The starting design is a nanobody set against the strands and nearby loops of a NUDIX domain-containing protein.

Target: MSEVLVVAKAYAYVTRPTSESSLLLFEHPHPDKGIQVPKGGIEDGEDPREAVVRELREETGIDAHREVSFLAEDTWEHPEKQKRYRRHFFRVTVEDSRDEWVHTVTGSGSDAGDDYRCFFADPTEVRVDADMDDYLDRL

Starting nanobody: EVKLVESGGGLVQPGGSLRLSCAASGSISTLMKMGWYRQTPGKQRDLVADILRFGVTNYGDSVKGRFTISRDNTKNTVYLQMNSLKPEDTAVYYCYGDQLGLSSYWGQGTQVTVSS

A model of the two together, with the target as the first chain:
């Protein structure tokens, strides 16, 4: 019997109070990856809300936020791999003045040490990778 | 439709400098990313440098410290200052513009030759 791996993930829709139509995105350095929102795996015993804050810090360097609110949860099937993601989407409001920056990813995952080019932009002006923009209408 | 027009290529001696320019024209106000790739015969195009709308840059390893990319958003123009040129920098240099996954644009290329 074939088992489908289920991975719990947290996704951050990061906005600023002064420009709520702009979303924090990053360009992954690997050519097979596109523009993404901050996201990552939820560790065993970790609250999804805690996971999204941790991943935001690790992937973008933002370690302060005003508010985290839940937006959506679903199951997403990876188009190429035999796995499914249980996705948890959160709105995260921050007061960060940078419009663009480079962040070296921290933590112990496979992306640690990669340089993410982070920026705020209207998500309709870019193509967000892997259906990560599915719940923008709940902002 | 966006059109990219390169200028500034040519022949230069080793150790010399060149400055490439690329102007974007068309019905868009600002490309999210602009930059330069280069290609030698028989090889894939390699990233030289690119720059995001507000100035965050990325450089290929072989040009770090020697090349500087910059942009002027009021002119929709990207520049590549190439210093300390070496024979291995000889290539066709292509201007590149990208609206981050939606559309991408290429110039026709300008030859840079570094030779005694």
């Amino acid at each position: 019997m074939s088992e489908v791996l289920v991975v719990a993930k947290a996704y951050a829709y990061v906005t600023r109070p002064t420009s709520e139509s702009s979303l924090l995105l990053f360009e992954h350095p690997h050519p097979d990856k596109g523009i993404q929102v901050p996201k990552g795996g939820i560790e065993d015993g970790e609250d999804p809300r805690e996971a999204v804050v941790r991943e935001l810090r690790e992937e973008t360097g933002i370690d302060a936020h005003r508010e985290v609110s839940f937006l959506a949860e679903d199951t997403w099937e990876h188009p190429e791999k035999q796995k499914r993601y249980r996705r948890h989407f959160f709105r995260v409001t921050v007061e960060d003045s940078r419009d663009e920056w480079v962040h070296t990813v921290t933590g112990s995952g496979s992306d640690a040490g990669d340089d993410y080019r982070c920026f705020f932009a209207d998500p309709t002006e870019v193509r967000v990778d892997a259906d990560m923009d599915d719940y923008l209408d709940r902002l | 439709e966006v059109k990219l027009v390169e200028s500034g290529g040519g022949l230069v001696q080793p150790g010399g400098s060149l400055r490439l320019s690329c102007a974007a024209s068309g019905s868009i106000s600002t490309l999210m990313k602009m930059g330069w790739y280069r290609q030698t015969p028989g090889k894939q195009r390699d990233l030289v440098a690119d720059i995001l709308r507000f100035g965050v840059t990325n450089y290929g390893d072989s040009v770090k410290g020697r090349f500087t990319i910059s942009r002027d958003n009021t002119k929709n123009t990207v520049y590549l200052q190439m210093n300390s040129l070496k024979p291995e920098d000889t290539a066709v240099y292509y201007c590149y513009g990208d609206q981050l996954g939606l559309s991408s644009y290429w110039g026709q290329g300008t030859q840079v030759t570094v030779s005694s």

All structures and binding effects here are computed; none are measured. Numbering runs sequentially along each chain.

The binder's CDR2 loop lies along target Glu100 and Arg117, and its Asp50 forms a salt bridge with that arginine. In CDR1, Met32 rests on target Phe119 and Lys33 pairs with target Glu27. CDR3 reaches target Ile35 and the stretch from Glu125 to Arg127. Each mutant is made from, and compared with, the baseline: the best design so far.

## Mutant 1: L52R, L102F

Binder Leu52 packs against target Glu100 and Arg117, and Leu102 against Glu125, Val126 and Arg127. Replacing both brings a large predicted loss, and the model cannot place the binder reliably. Arginine may be repelled by target Arg117, though either edit could be responsible.

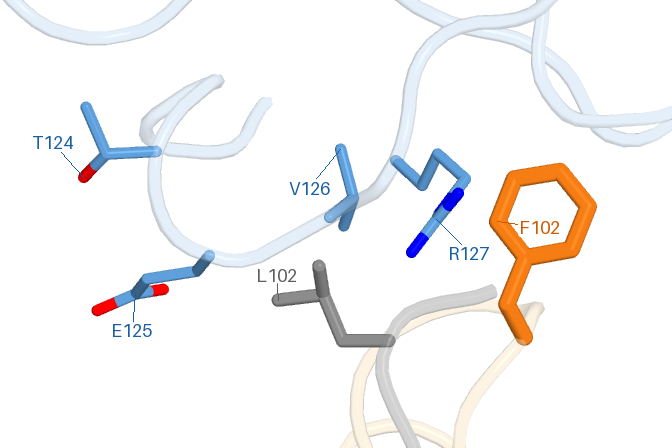
L102F overlaid on the baseline pose near target Glu125, Val126 and Arg127, with the old side chain gray, the new one orange and target residues blue. Dashes in these pictures mark polar contacts in a single prediction; the text goes by what most predictions agree on, which may be fewer bonds.

## Mutant 2: D50F, L52F, G55L

These edits replace the binder's Asp50, partner of target Arg117, along with Leu52 and Gly55, which makes a backbone hydrogen bond to target Glu100. Predicted binding is much weaker, with no dependable pose. Losing a salt bridge while adding three bulkier groups plausibly disrupts CDR2's fit.

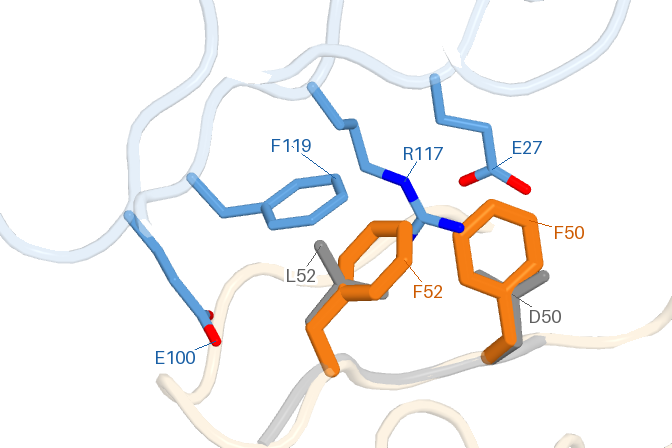
L52F and D50F overlaid on the baseline pose near target Glu27, Arg117 and Phe119.

## Mutant 3: G55S

Binder Gly55, backbone-bonded to target Glu100, alone becomes serine. Predicted affinity is higher, and G55S is carried forward. The bond persists, and binder Arg53 gains a hydrogen bond to the backbone of target Phe120. Serine, less flexible than glycine, may steady the loop.

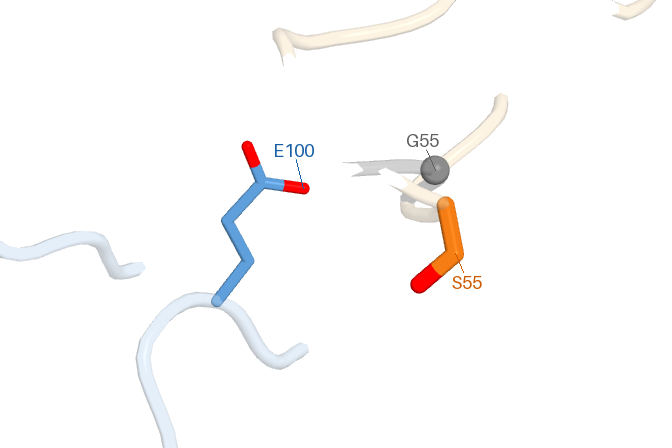
G55S beside target Glu100.

## Mutant 4: L52R, R53G, F54P

Binder Leu52, Arg53 and Phe54 all contact target Glu100; Arg53 also bonds to Phe120, and Phe54 leans on Asp99. The mutant is far less likely to bind, by the model, and its placement is uncertain. Adjacent glycine and proline could reshape the loop, and proline has no backbone hydrogen to donate.

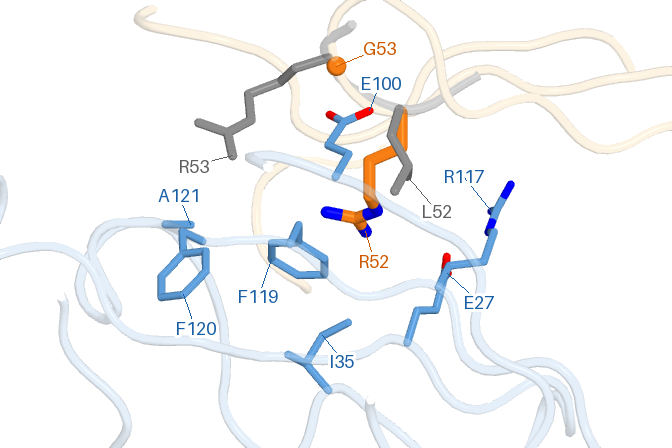
L52R and R53G overlaid on the baseline pose near target Glu100, Arg117 and Phe120.

## Mutant 5: F54R, V56L

Binder Phe54 rests on target Asp99 and Glu100, while Val56 touches Glu100, Trp101, Val102 and Arg117. The result is a predicted gain, and both edits join the baseline.

Arg54 keeps the backbone bond to Glu100. Leu56 trades Val102 for Phe119, and its backbone bond moves from Glu100 to Arg117. Binder Leu52 and Arg53 also settle against Phe119. Arginine probably suits the acidic patch while leucine extends the nonpolar packing, but their contributions are not separated.

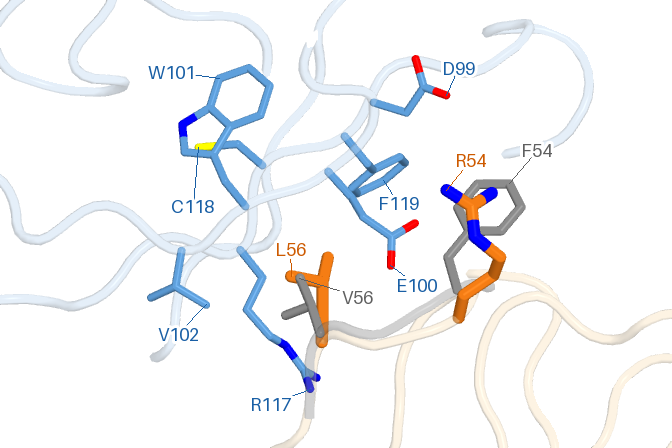
V56L and F54R near target Glu100, Trp101, Arg117 and Phe119.

## Mutant 6: R54Y, L56W, Q99R

Binder Arg54 bonds to target Glu100, Leu56 sits among Trp101, Arg117 and Phe119, and Gln99 grazes Glu125. Predicted affinity is far lower, and no convincing complex emerges. Tryptophan may be too large for leucine's place, and a positive charge leaves the acidic patch.

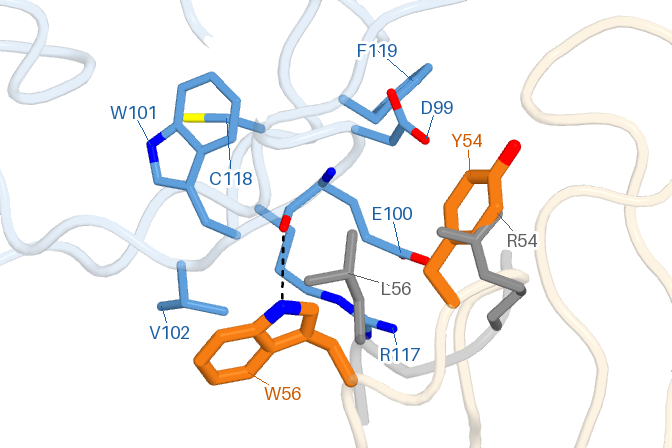
L56W and R54Y near target Glu100, Trp101 and Phe119.

## Mutant 7: L52S, T57S

Binder Leu52 now packs against target Glu27, Arg117 and Phe119, whereas Thr57 only brushes Arg117. With serine at both, predicted binding is much weaker and the pose is unresolved. Lost leucine packing seems the likelier cause, given how little Thr57 touches.

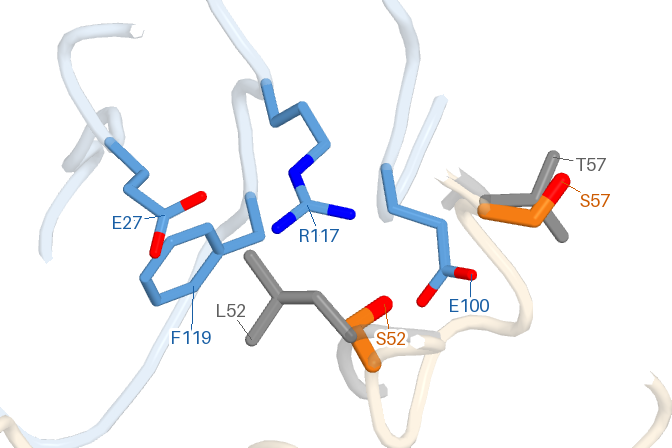
L52S and T57S overlaid on the baseline pose near target Glu27, Arg117 and Phe119.

## Mutant 8: N58R, G101S, L102G

Binder Asn58 lightly touches target Arg117, Gly101 skims Arg127, and Leu102 packs against Val126 and Arg127. By the model, this mutant is more likely to bind, so all three edits are kept.

Arg58 forms a salt bridge with target Glu27 and lies against Arg117 despite their like charges. Binder Arg54 takes over from Arg53 in pairing with target Glu100. Ser101 and Gly102 make only faint contact, and binder Leu100 leaves Val126. The new charge pairs may outweigh the lost packing, although no edit is tested alone.

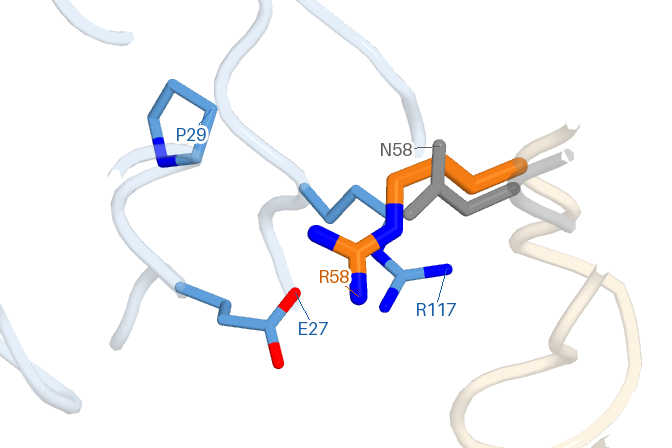
N58R near target Glu27, Pro29 and Arg117.

## Mutant 9: R54F, S101G

Two binder positions revert: Arg54, salt-bridged to target Glu100, and Ser101, at the fringe of Glu125 and Arg127. A large predicted loss follows. Phe54 packs on Asp99 and Glu100 again but cannot pair charges, and binder Leu52 and Arg53 slip off Phe119. Since position 101 makes little contact either way, losing the arginine is the more plausible explanation.

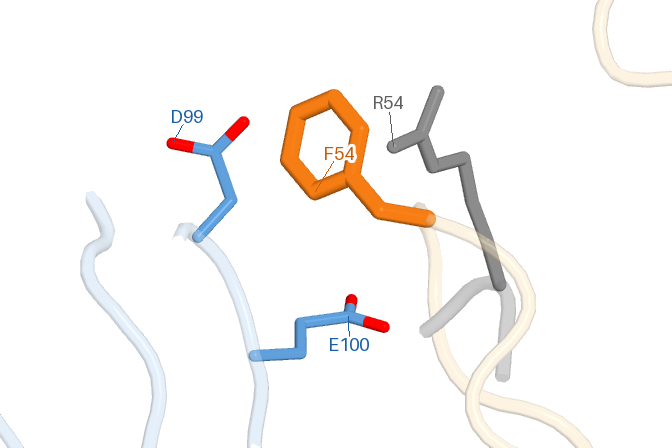
R54F beside target Asp99 and Glu100.

## Mutant 10: L52T, L100S

Binder Leu52 covers target Glu27, Arg117 and Phe119, while Leu100 packs against Ile35 and bonds backbone to backbone with Arg127. Predicted affinity falls steeply, and the model finds no trustworthy arrangement. Smaller polar side chains probably strip nonpolar contact from both loops at once.

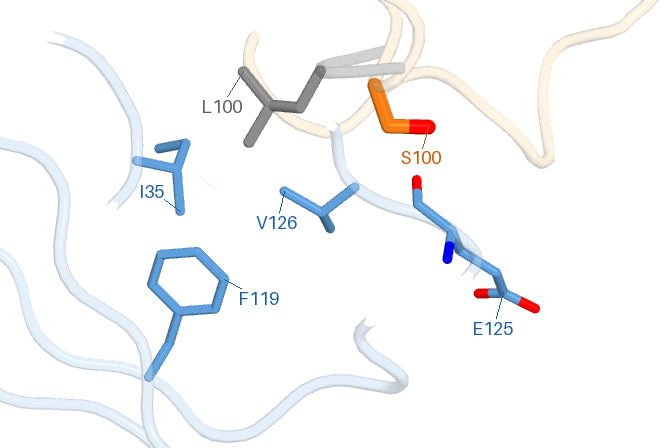
L100S overlaid on the baseline pose near target Ile35, Phe119 and Val126.

## Mutant 11: S55E, S101L, G102R

Binder Ser55 now hydrogen-bonds to target Glu100 through both backbone and side chain; Ser101 and Gly102 lie loosely by Arg127. Predicted binding is weaker. Glu55 keeps only the backbone bond and brings a negative charge near Glu100, which may be unfavorable. Leu101 reaches target Val126, but Arg102 finds no lasting partner and binder Leu100 loses Ile35.

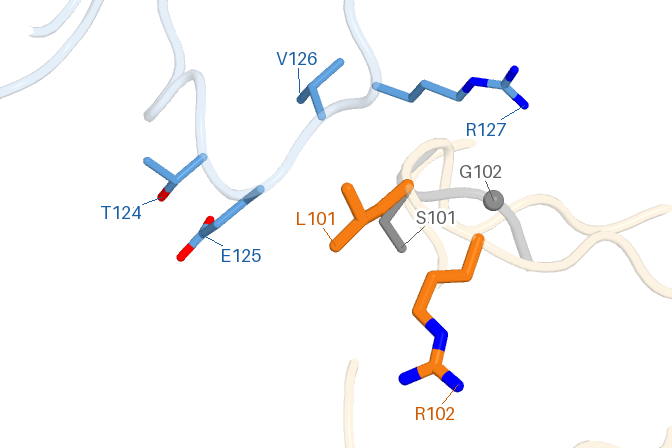
S101L and G102R near target Glu125, Val126 and Arg127.

## Mutant 12: L100H, G102Y

Binder Leu100 holds target Ile35 and the Arg127 backbone, while Gly102 hardly meets the target. The model rates this mutant less likely to bind. Tyr102 packs on Arg127 and hydrogen-bonds to target Asp129, but His100 gives up both of leucine's interactions. The new contacts apparently do not make up for that anchor.

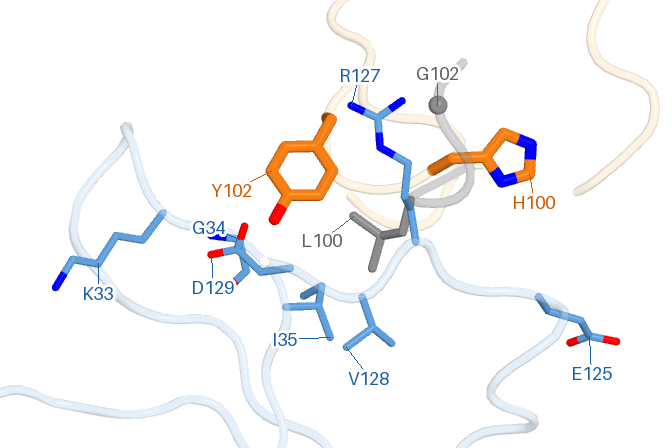
L100H and G102Y near target Ile35, Arg127 and Asp129.

## Mutant 13: L56D

Binder Leu56, packed against target Glu100, Trp101, Arg117 and Phe119, becomes aspartate. This single edit gives a large predicted loss and leaves the binding mode undefined. Although Arg117 is close, a carboxylate is probably a poor match for the aromatic rings and neighboring Glu100.

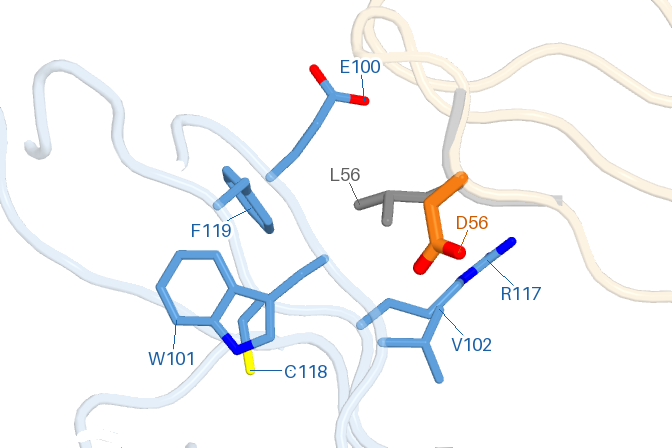
L56D overlaid on the baseline pose near target Glu100, Trp101, Arg117 and Phe119.

## Mutant 14: L56Y

The same binder leucine, beside target Trp101 and Phe119, becomes tyrosine. Predicted affinity is much lower, again without a credible pose. The site appears to select for shape as well as nonpolar surface, and a rigid ring may not fit.

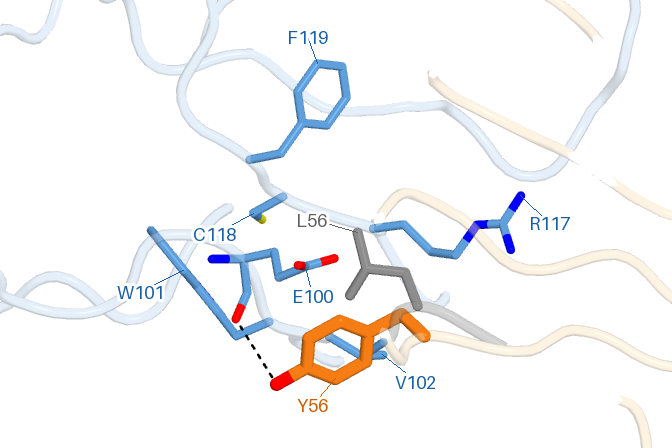
L56Y near target Trp101, Arg117 and Phe119.

## Mutant 15: R53H, L56F

Binder Arg53 packs on target Phe119 and bonds to the Phe120 backbone, while Leu56 lies between Trp101 and Phe119. Predicted binding is far weaker. His53 touches Phe119 and Ala121 but loses the hydrogen bond. Phe56 contacts Val102 instead of Phe119, and binder Arg54 and Ser55 lose bonds to Glu100, including the salt bridge. The ring may displace the loop, though histidine could share the blame.

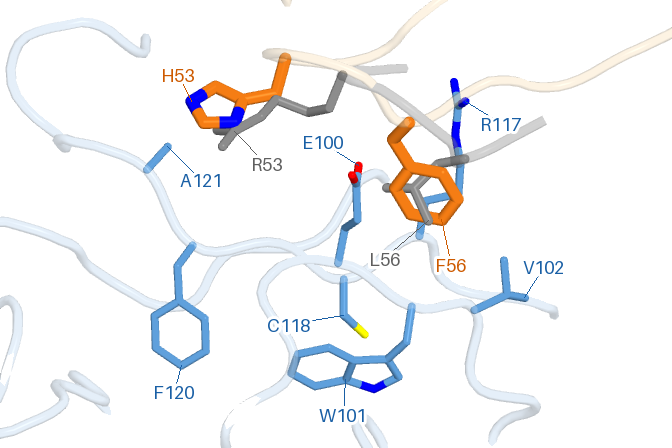
L56F and R53H near target Trp101, Val102, Arg117 and Ala121.

## What the target favors

The best design is mutant 8, carrying F54R, G55S, V56L, N58R, G101S and L102G. Its interface is confidently modelled, and its predicted binding is much stronger than the starting design's.

Final nanobody: EVKLVESGGGLVQPGGSLRLSCAASGSISTLMKMGWYRQTPGKQRDLVADILRRSLTRYGDSVKGRFTISRDNTKNTVYLQMNSLKPEDTAVYYCYGDQLSGSSYWGQGTQVTVSS

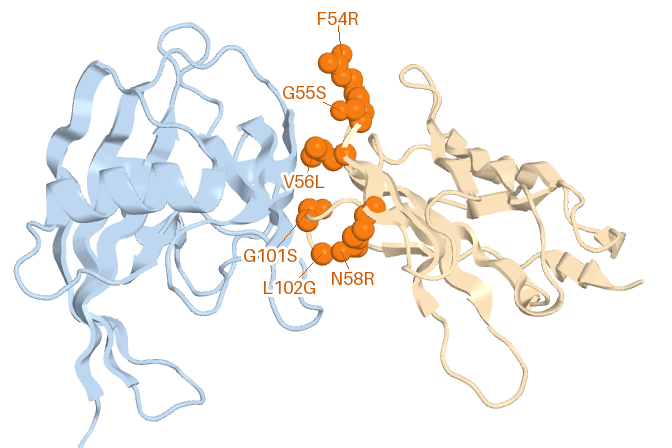
The final complex, with the target pale blue, the binder pale orange and side chains that differ from the start as orange spheres.

The predictions favor a CDR2 with a nonpolar center and charged edges. Binder Leu52 and Leu56 pack against target Arg117 and Phe119, with Leu56 also reaching Trp101. Binder Arg54 and a small, polar Ser55 engage target Glu100, and Arg53 bonds to the Phe120 backbone. Binder Lys33 and Arg58 pair with target Glu27, and Asp50 with Arg117. In CDR3, leucine is favored at 100, against target Ile35, while 101 and 102 can stay small.

The clearest things to avoid are aspartate and tyrosine at binder position 56, each tested alone. Combined edits also argue against other rings at 54 or 56, an acid at 55, and replacing Leu52 or Leu100.